Mutating a nanobody against a Bacteroidota response regulator

The target is a two-component response regulator from Bacteroidota, and the sequence used here may be a single domain of it. The site of interest is mostly helical, with contributions from a loop and from strand residues, and it mixes nonpolar, polar and charged side chains.

Target sequence: MAEKKILLAEDDEMLASLLKFRLEKGGYAVSHARDGRQVKEYLESQKADIIISDIMMPYFSGIELVEFLRNELEDSTPVIIMSTAGNESNVLNAFEMGADDFVSKPVSPSELLVRVGKLLRQRAY

The binder is a nanobody (VHH) of 115 residues, which starts as: QLQLVESGGGLVQAGGSMRLSCAASRNVYGITVGWHRQAPGKQRELVAKIVALFTYYADSVKGRFTISRDNTKNTVYLQMNSLKVEDTAVYYCAAFRFLYDEEYWGQGTQVTVSS

In silico complex, binder last:
């Protein structure tokens, strides 16, 4: 029973702490990256089973992350994008860019746990 | 390689409007593109940025400035309304592909707001 690893990219420290706590209670090992530098450092040495990323962070975006994973690394690791901008066009663009799910802020930790579990089960076949 | 060319700057009276353009040499839809500004004697600061359909604004310009992109022209715009003397600066277009260690800057365009 290998513990699944989550990379959480979020610059809001309060939100990140809440989500990390709730995801860890759900049985996941969570690594928090507060900016693009920490995301880059993680990807150079670690591999997550799923990535949860805010869409807009200082000097970095979740869209860039998805593009980098899919196009440069050819990596299919599931990615959930979090954003306050949830209109239909933004949601469709996130999926077209290669995101696996999209969650509107404010984020329900219970909903996030369900979405994480769903994506990880889809990979287990 | 990505080239960025700014245009549209100049002199404007306080309360006026101005639109800056940043022409990119290729499609920047999935790339973070932003406007930064540097007033004399001050550090360069982020004004606004756009990636796909998502935008961000510095508090000092929120409600007055609007960033947008025309994908058919590979051009990013900054519409500046209700201009103030403190908006006087050189405005730079910048694009960041942080995970690739890539950073691209234009040469800047001067915006001068007179009272």
């Amino acid at each position: 029973m290998a513990e699944k690893k989550i990379l959480l990219a979020e610059d809001d420290e309060m939100l990140a702490s809440l989500l990390k706590f709730r995801l860890e209670k759900g049985g996941y090992a969570v690594s928090h990256a507060r900016d693009g530098r920490q995301v880059k450092e993680y990807l150079e040495s670690q591999k997550a089973d799923i990535i949860i990323s805010d869409i807009m962070m200082p000097y970095f975006s979740g869209i860039e992350l998805v593009e980098f994973l899919r196009n440069e690394l050819e990596d299919s690791t599931p990615v959930i994008i979090m954003s306050t901008a949830g209109n239909e066009s933004n949601v469709l663009n996130a999926f077209e860019m290669g995101a696996d799910d999209f969650v509107s802020k404010p984020v329900s930790p219970s909903e996030l746990l369900v979405r994480v579990g769903k994506l990880l089960r889809q990979r287990a076949y | 390689q990505l080239q960025l060319v700014e245009s549209g700057g100049g002199l404007v009276q306080a309360g006026g409007s101005m639109r800056l353009s940043c022409a990119a040499s290729r499609n920047v839809y999935g790339i973070t593109v932003g406007w930064h500004r540097q007033a004399p004697g001050k550090q360069r600061e982020l004004v606004a940025k756009i990636v796909a359909l998502f935008t961000y604004y510095a508090d000092s310009v929120k409600g007055r400035f609007t960033i947008s992109r025309d994908n058919t022209k590979n051009t990013v715009y900054l519409q500046m309304n209700s201009l103030k003397v403190e908006d006087t600066a050189v405005y730079y277009c910048a694009a960041f592909r942080f995970l690739y260690d890539e950073e691209y800057w234009g040469q800047g365009t001067q915006v001068t707001v007179s009272s």

Residues are numbered sequentially along each chain, without an antibody numbering scheme. Every structure and binding outcome here is computed, and none is measured. Each candidate is made from the incumbent, the best design so far, and replaces it only if predicted to bind better. The starting nanobody is the first incumbent, and it cannot be placed on the target with confidence.

The first candidate, A52M in CDR2, is flagged as probably neutral for predicted affinity. Methionine offers a longer, more flexible nonpolar side chain than alanine, but neither version has a dependable pose that would show what it touches. The starting design stays.

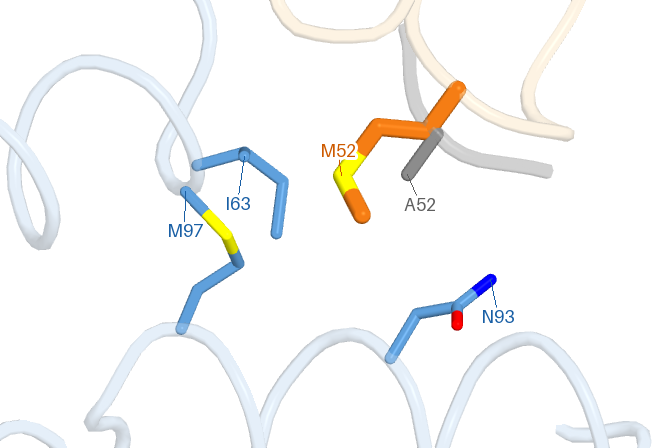
A52M is shown with the old side chain in gray, the new one in orange, and target residues I63, N93 and M97 in blue. Only one of the repeated predictions is pictured each time, with dashes for its possible hydrogen bonds; some don't hold up in repeat predictions, and the text doesn't count them.

The G30R variant is set against the incumbent, and its predicted binding is inferior. This CDR1 mutation puts a long, positively charged side chain where there was none. Both bulk and charge could matter, but the placement is too uncertain to tie the loss to any contact. G30 is retained.

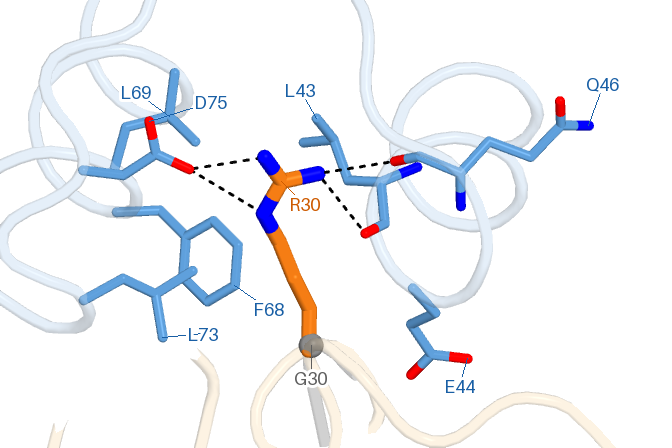
G30R is shown with the old binder laid onto the new pose, near target residues including E44, F68, L73 and D75.

In terms of predicted binding, L99F in CDR3 is neither a gain nor a loss. A branched nonpolar side chain becomes a larger, flat aromatic one, and the nanobody still has no reliable position on the target. A tie does not displace the incumbent.

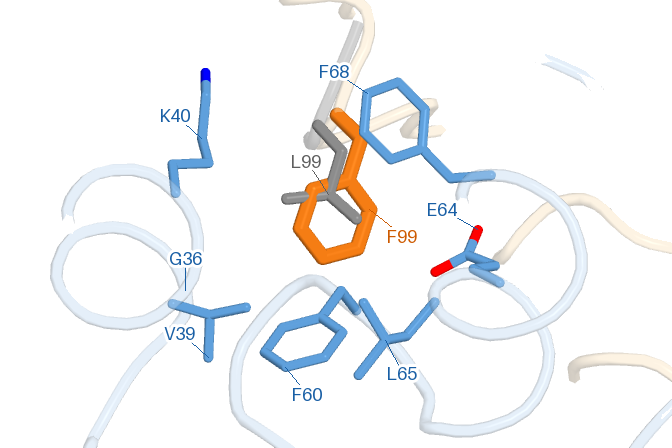
L99F is shown with target residues including V39, K40, F60, E64, L65 and F68.

The binder is altered by Y29P/F98Y, and its modelled grip on the target loosens. Proline removes an aromatic ring from CDR1 and constrains the backbone, while tyrosine adds a hydroxyl to a ring in CDR3. With two simultaneous mutations and no trustworthy contacts, the loss cannot be assigned to either. Both are dropped.

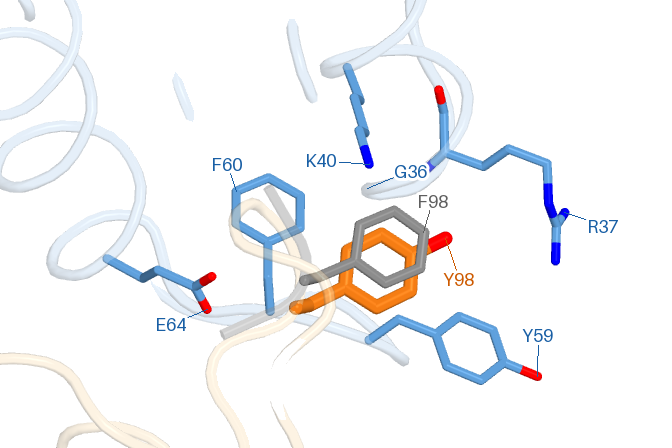
The F98Y half of the pair is shown with target residues G36, R37, K40, Y59, F60 and E64.

Evaluating F54L in CDR2 suggests unchanged binding in the model. Leucine keeps the position nonpolar while giving up the ring. Since the pose is unsettled with either residue, the tie says little about what a well-seated binder would need here. F54 stays.

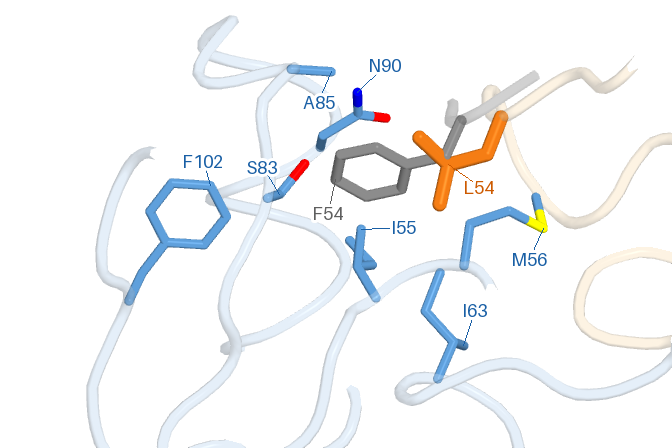
F54L is shown with target residues including I55, M56, S83, N90 and F102.

A double change, V51M/F98K, is made to the binder, and the predicted outcome is a decline in binding. A compact CDR2 side chain grows longer, and a CDR3 aromatic ring gives way to a flexible, charged chain. Neither complex is defined well enough to explain the result, and the pair is discarded.

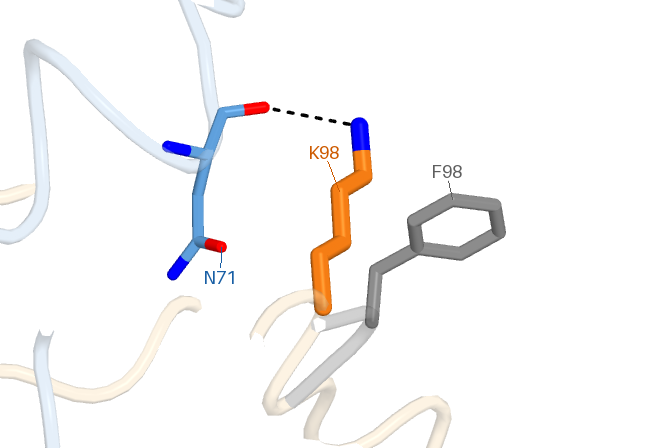
F98K is shown beside target residue N71, with the old binder laid onto the new pose.

Y100S in CDR3 is flagged for a possible loss of predicted affinity. Serine keeps a hydroxyl but has neither the reach nor the nonpolar surface of tyrosine. That lost surface may be the cost, although no reliable pose is available to confirm it. Y100 is kept.

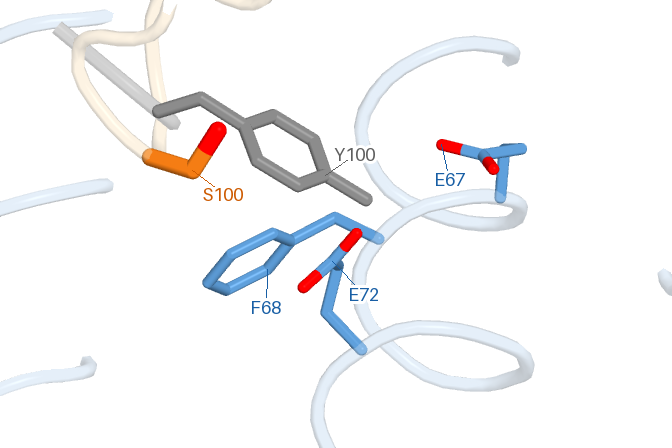
Y100S is shown with target residues E67, F68 and E72.

When G30Y is set against the incumbent, its computed binding is indistinguishable. Tyrosine is tolerated at the CDR1 position where arginine was unfavorable, so size alone seems not to explain the earlier loss. The binding geometry remains unresolved, and the mutation is not adopted.

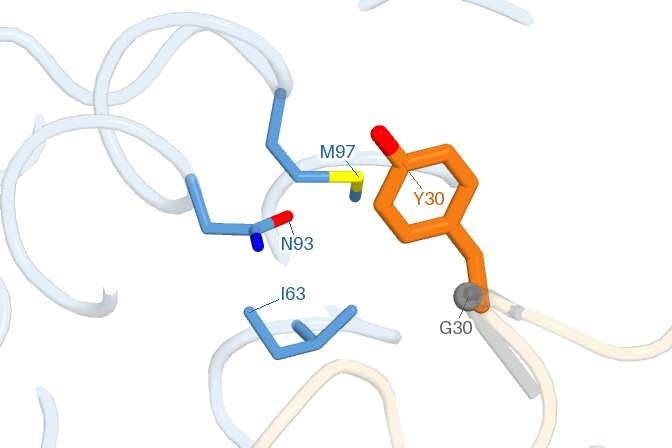
G30Y is shown with target residues I63, N93 and M97.

For predicted binding, Y100L is neither a step forward nor a step back. Leucine can stand in for this tyrosine where serine could not, which suggests that nonpolar bulk matters more here than a hydroxyl. This inference comes from the outcomes alone, because the pose is still uncertain. The starting design remains the incumbent.

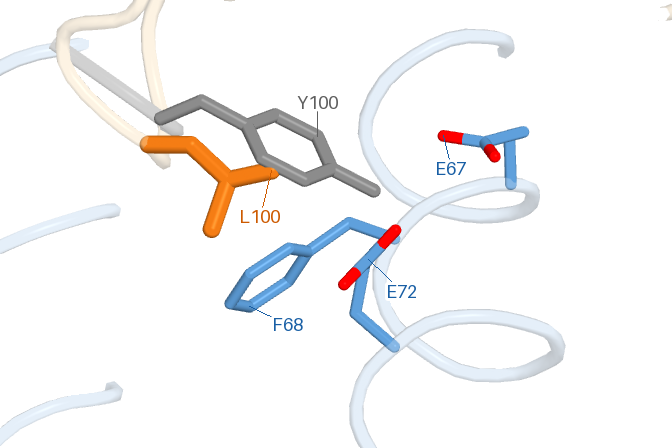
Y100L is shown with target residues E67, F68 and E72.

Altering the binder by Y29S is expected to loosen its hold on the target. Unlike the earlier proline, this CDR1 mutation comes alone, so it shows a preference for tyrosine over serine at this very position. There are no dependable contacts to say why, and Y29 stays.

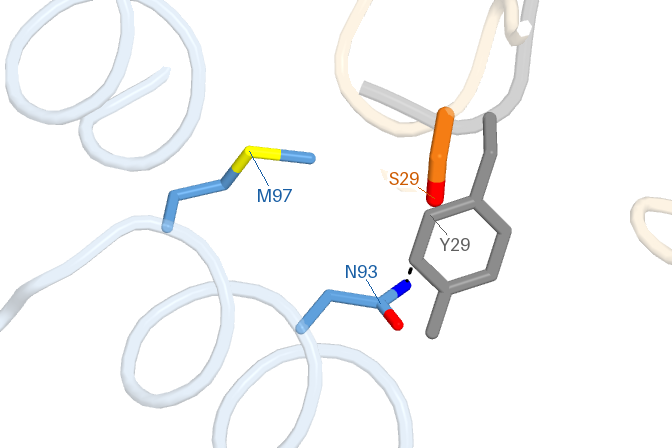
Y29S is shown with target residues N93 and M97.

Modelling L53G in CDR2 suggests better binding to the target. The nanobody now takes up a pose that can be interpreted, in which G53 only grazes target N90 and N93. Such light contact is unlikely to account for the gain. More plausibly, the leucine was in the way at this polar patch, or glycine lets the loop adopt a shape that seats its neighbors. Removing a side chain can help even when little replaces it. This candidate becomes the incumbent.

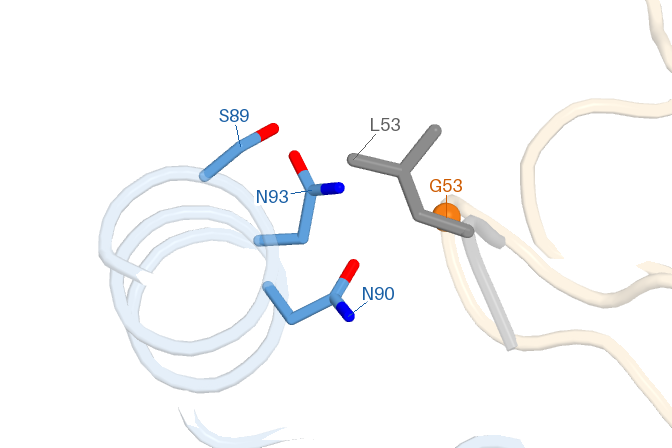
L53G is shown with target residues S89, N90 and N93.

The change G30T is made on top of L53G, and the computed outcome is an improvement in binding. The CDR1 glycine only brushed target I63 and M97, whereas threonine rests against M97. Its short, branched side chain carries a methyl group that suits the nonpolar methionine, and this closer fit probably contributes to the gain. Arginine and tyrosine were tried before L53G, so they are not strictly comparable. The incumbent is now G30T/L53G.

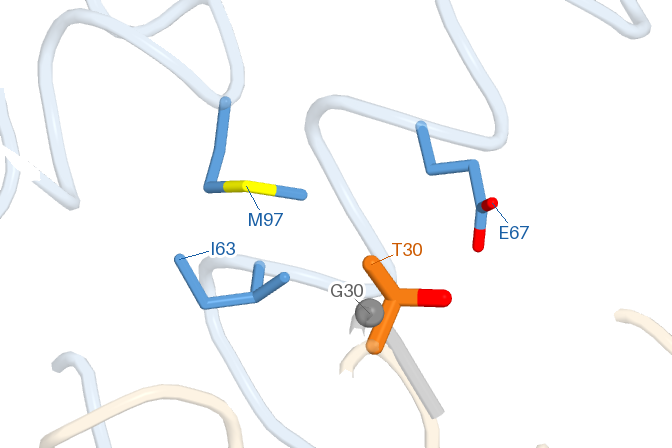
G30T is shown with target residues I63, E67 and M97.

F54W in CDR2 is flagged as a possible loss in predicted affinity. The phenylalanine nestles among target I55, M56, S83, A85, N90 and F102. Tryptophan still lies against I55 and N90 and forms a hydrogen bond to S83, but it gives up M56, A85 and F102. Elsewhere, binder Y29 gains packing against target N93, while the salt bridge from binder R97 to target E67 disappears. The larger ring seems to fit this largely nonpolar pocket less well, and a new hydrogen bond does not make up the difference. The incumbent keeps F54.

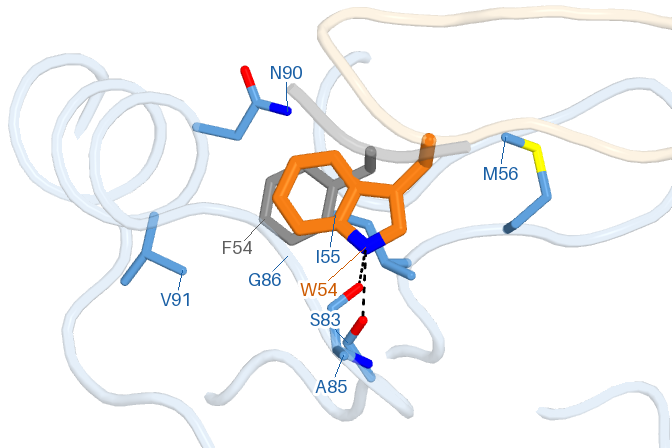
F54W is shown with target residues including I55, M56, S83, A85 and N90.

The A52M/L99F variant is set against the incumbent, and its predicted binding is superior. In CDR2, A52 had no consistent contact with the target, while M52 reaches target I63, N93 and M97. In CDR3, L99 already lay against target K40, F60, E64, L65 and F68, with a backbone hydrogen bond to E64. F99 preserves all of this and extends to target V39. Binder V51 also gains contact with target S61, although binder F54 loses target A85 and binder R97 loses its salt bridge to target E67.

Both larger side chains plausibly cover more nonpolar surface, but neither can take the credit alone. Each was neutral by itself in the starting design, so they may need each other, or they may help only once the nanobody is seated. Both are carried forward in the new incumbent.

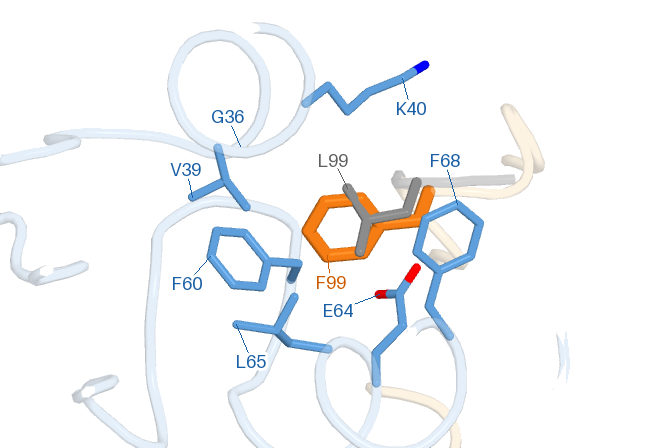
The L99F half of the pair is shown with target residues including V39, K40, F60, E64, L65 and F68.

In terms of predicted binding, G53D is a step backward from the incumbent. By this stage, the CDR2 glycine makes a backbone hydrogen bond to target N90. Aspartate touches N90 but no longer makes that bond. Its neighbors change too: binder F54 picks up target G86, and binder M52 loses target M97. Glycine has now outperformed both a nonpolar and an acidic residue, which suggests that this spot needs close backbone approach or unusual flexibility. G53 is retained.

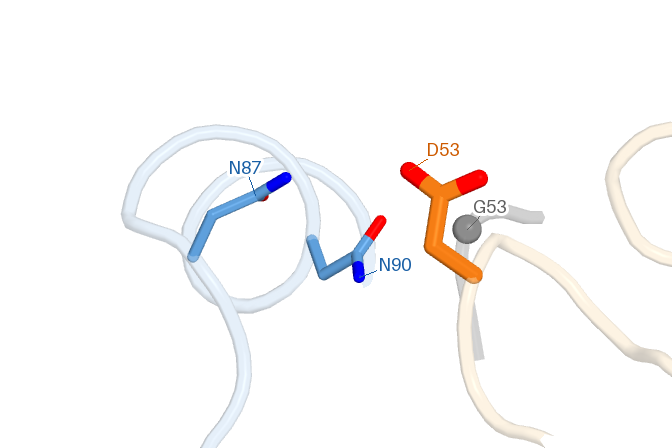
G53D is shown with target residues N87 and N90.

The binder is altered by Y29N/T30W in CDR1, and its modelled grip is greatly weakened. Y29 formed a hydrogen bond to target N93, whereas the shorter N29 finds no lasting partner. W30 keeps the contact with target M97 and adds target E67. In CDR3, binder Y100 gains packing and a hydrogen bond with target E67, while binder F98 loses target R37. New contacts evidently do not guarantee a better design. Losing the tyrosine is a plausible cause, given Y29S, but the bulky tryptophan may also disturb the fit, and this candidate cannot separate the two. Neither mutation is kept.

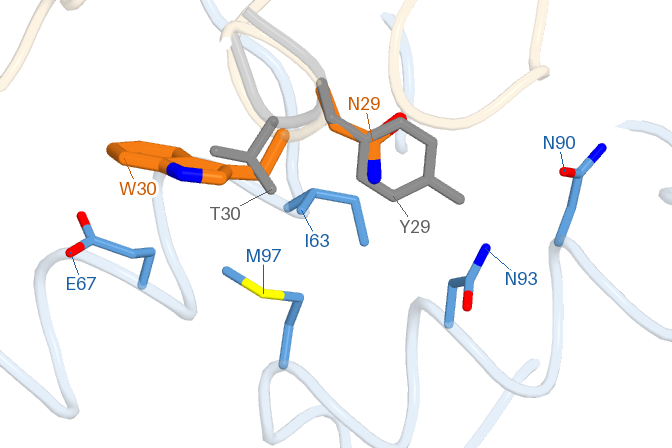
Y29N/T30W is shown with target residues I63, E67, N90, N93 and M97.

The best design overall is G30T/A52M/L53G/L99F. It is predicted to bind far better than the starting nanobody, and its interface is modelled with confidence.

Final sequence: QLQLVESGGGLVQAGGSMRLSCAASRNVYTITVGWHRQAPGKQRELVAKIVMGFTYYADSVKGRFTISRDNTKNTVYLQMNSLKVEDTAVYYCAAFRFFYDEEYWGQGTQVTVSS

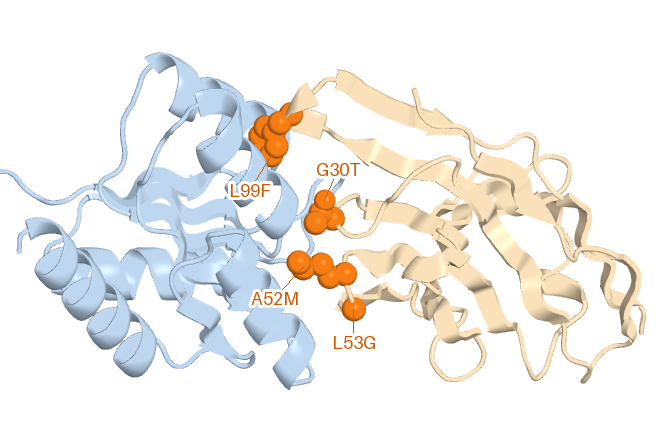
The whole final complex is shown with the target in pale blue, the binder in pale orange, and the side chains that differ from the start as orange spheres.

Against this target, the predictions favor a binder that covers two largely nonpolar areas and makes polar contacts around them. CDR1 and CDR2 serve the first. Threonine at binder position 30 meets target M97, a long nonpolar side chain at 52 spans target I63, N93 and M97, and binder V51 lies over target M56, S61 and I63. Glycine is preferred at 53, where the backbone bonds to target N90, and phenylalanine at 54 fits among target I55, S83, N90 and F102. Binder Y29 adds a hydrogen bond to target N93, and binder K49 leans on target M56 while bonding to the backbone of M57.

CDR3 serves the second area with aromatic rings. Binder F96 meets target Y59, binder F98 covers target G36, R37, K40, Y59 and F60, and binder F99 sits against a patch that includes target V39, F60, L65 and F68. Both F98 and F99 also make backbone hydrogen bonds to target E64. Position 100, beside target F68 and E72, appears to want a sizeable side chain with nonpolar surface, and the acidic binder D101 pairs with target K40. The roles of K49, F96 and D101 rest on the modelled structure alone, since they are never mutated.

The predictions disfavor leucine or aspartate at binder position 53, tryptophan at 54 and, at least in the starting design, arginine at 30 and serine at 100. Every candidate that replaces Y29 or F98 also fares worse, although F98 is only ever changed alongside another residue, so keeping both rings is the cautious choice.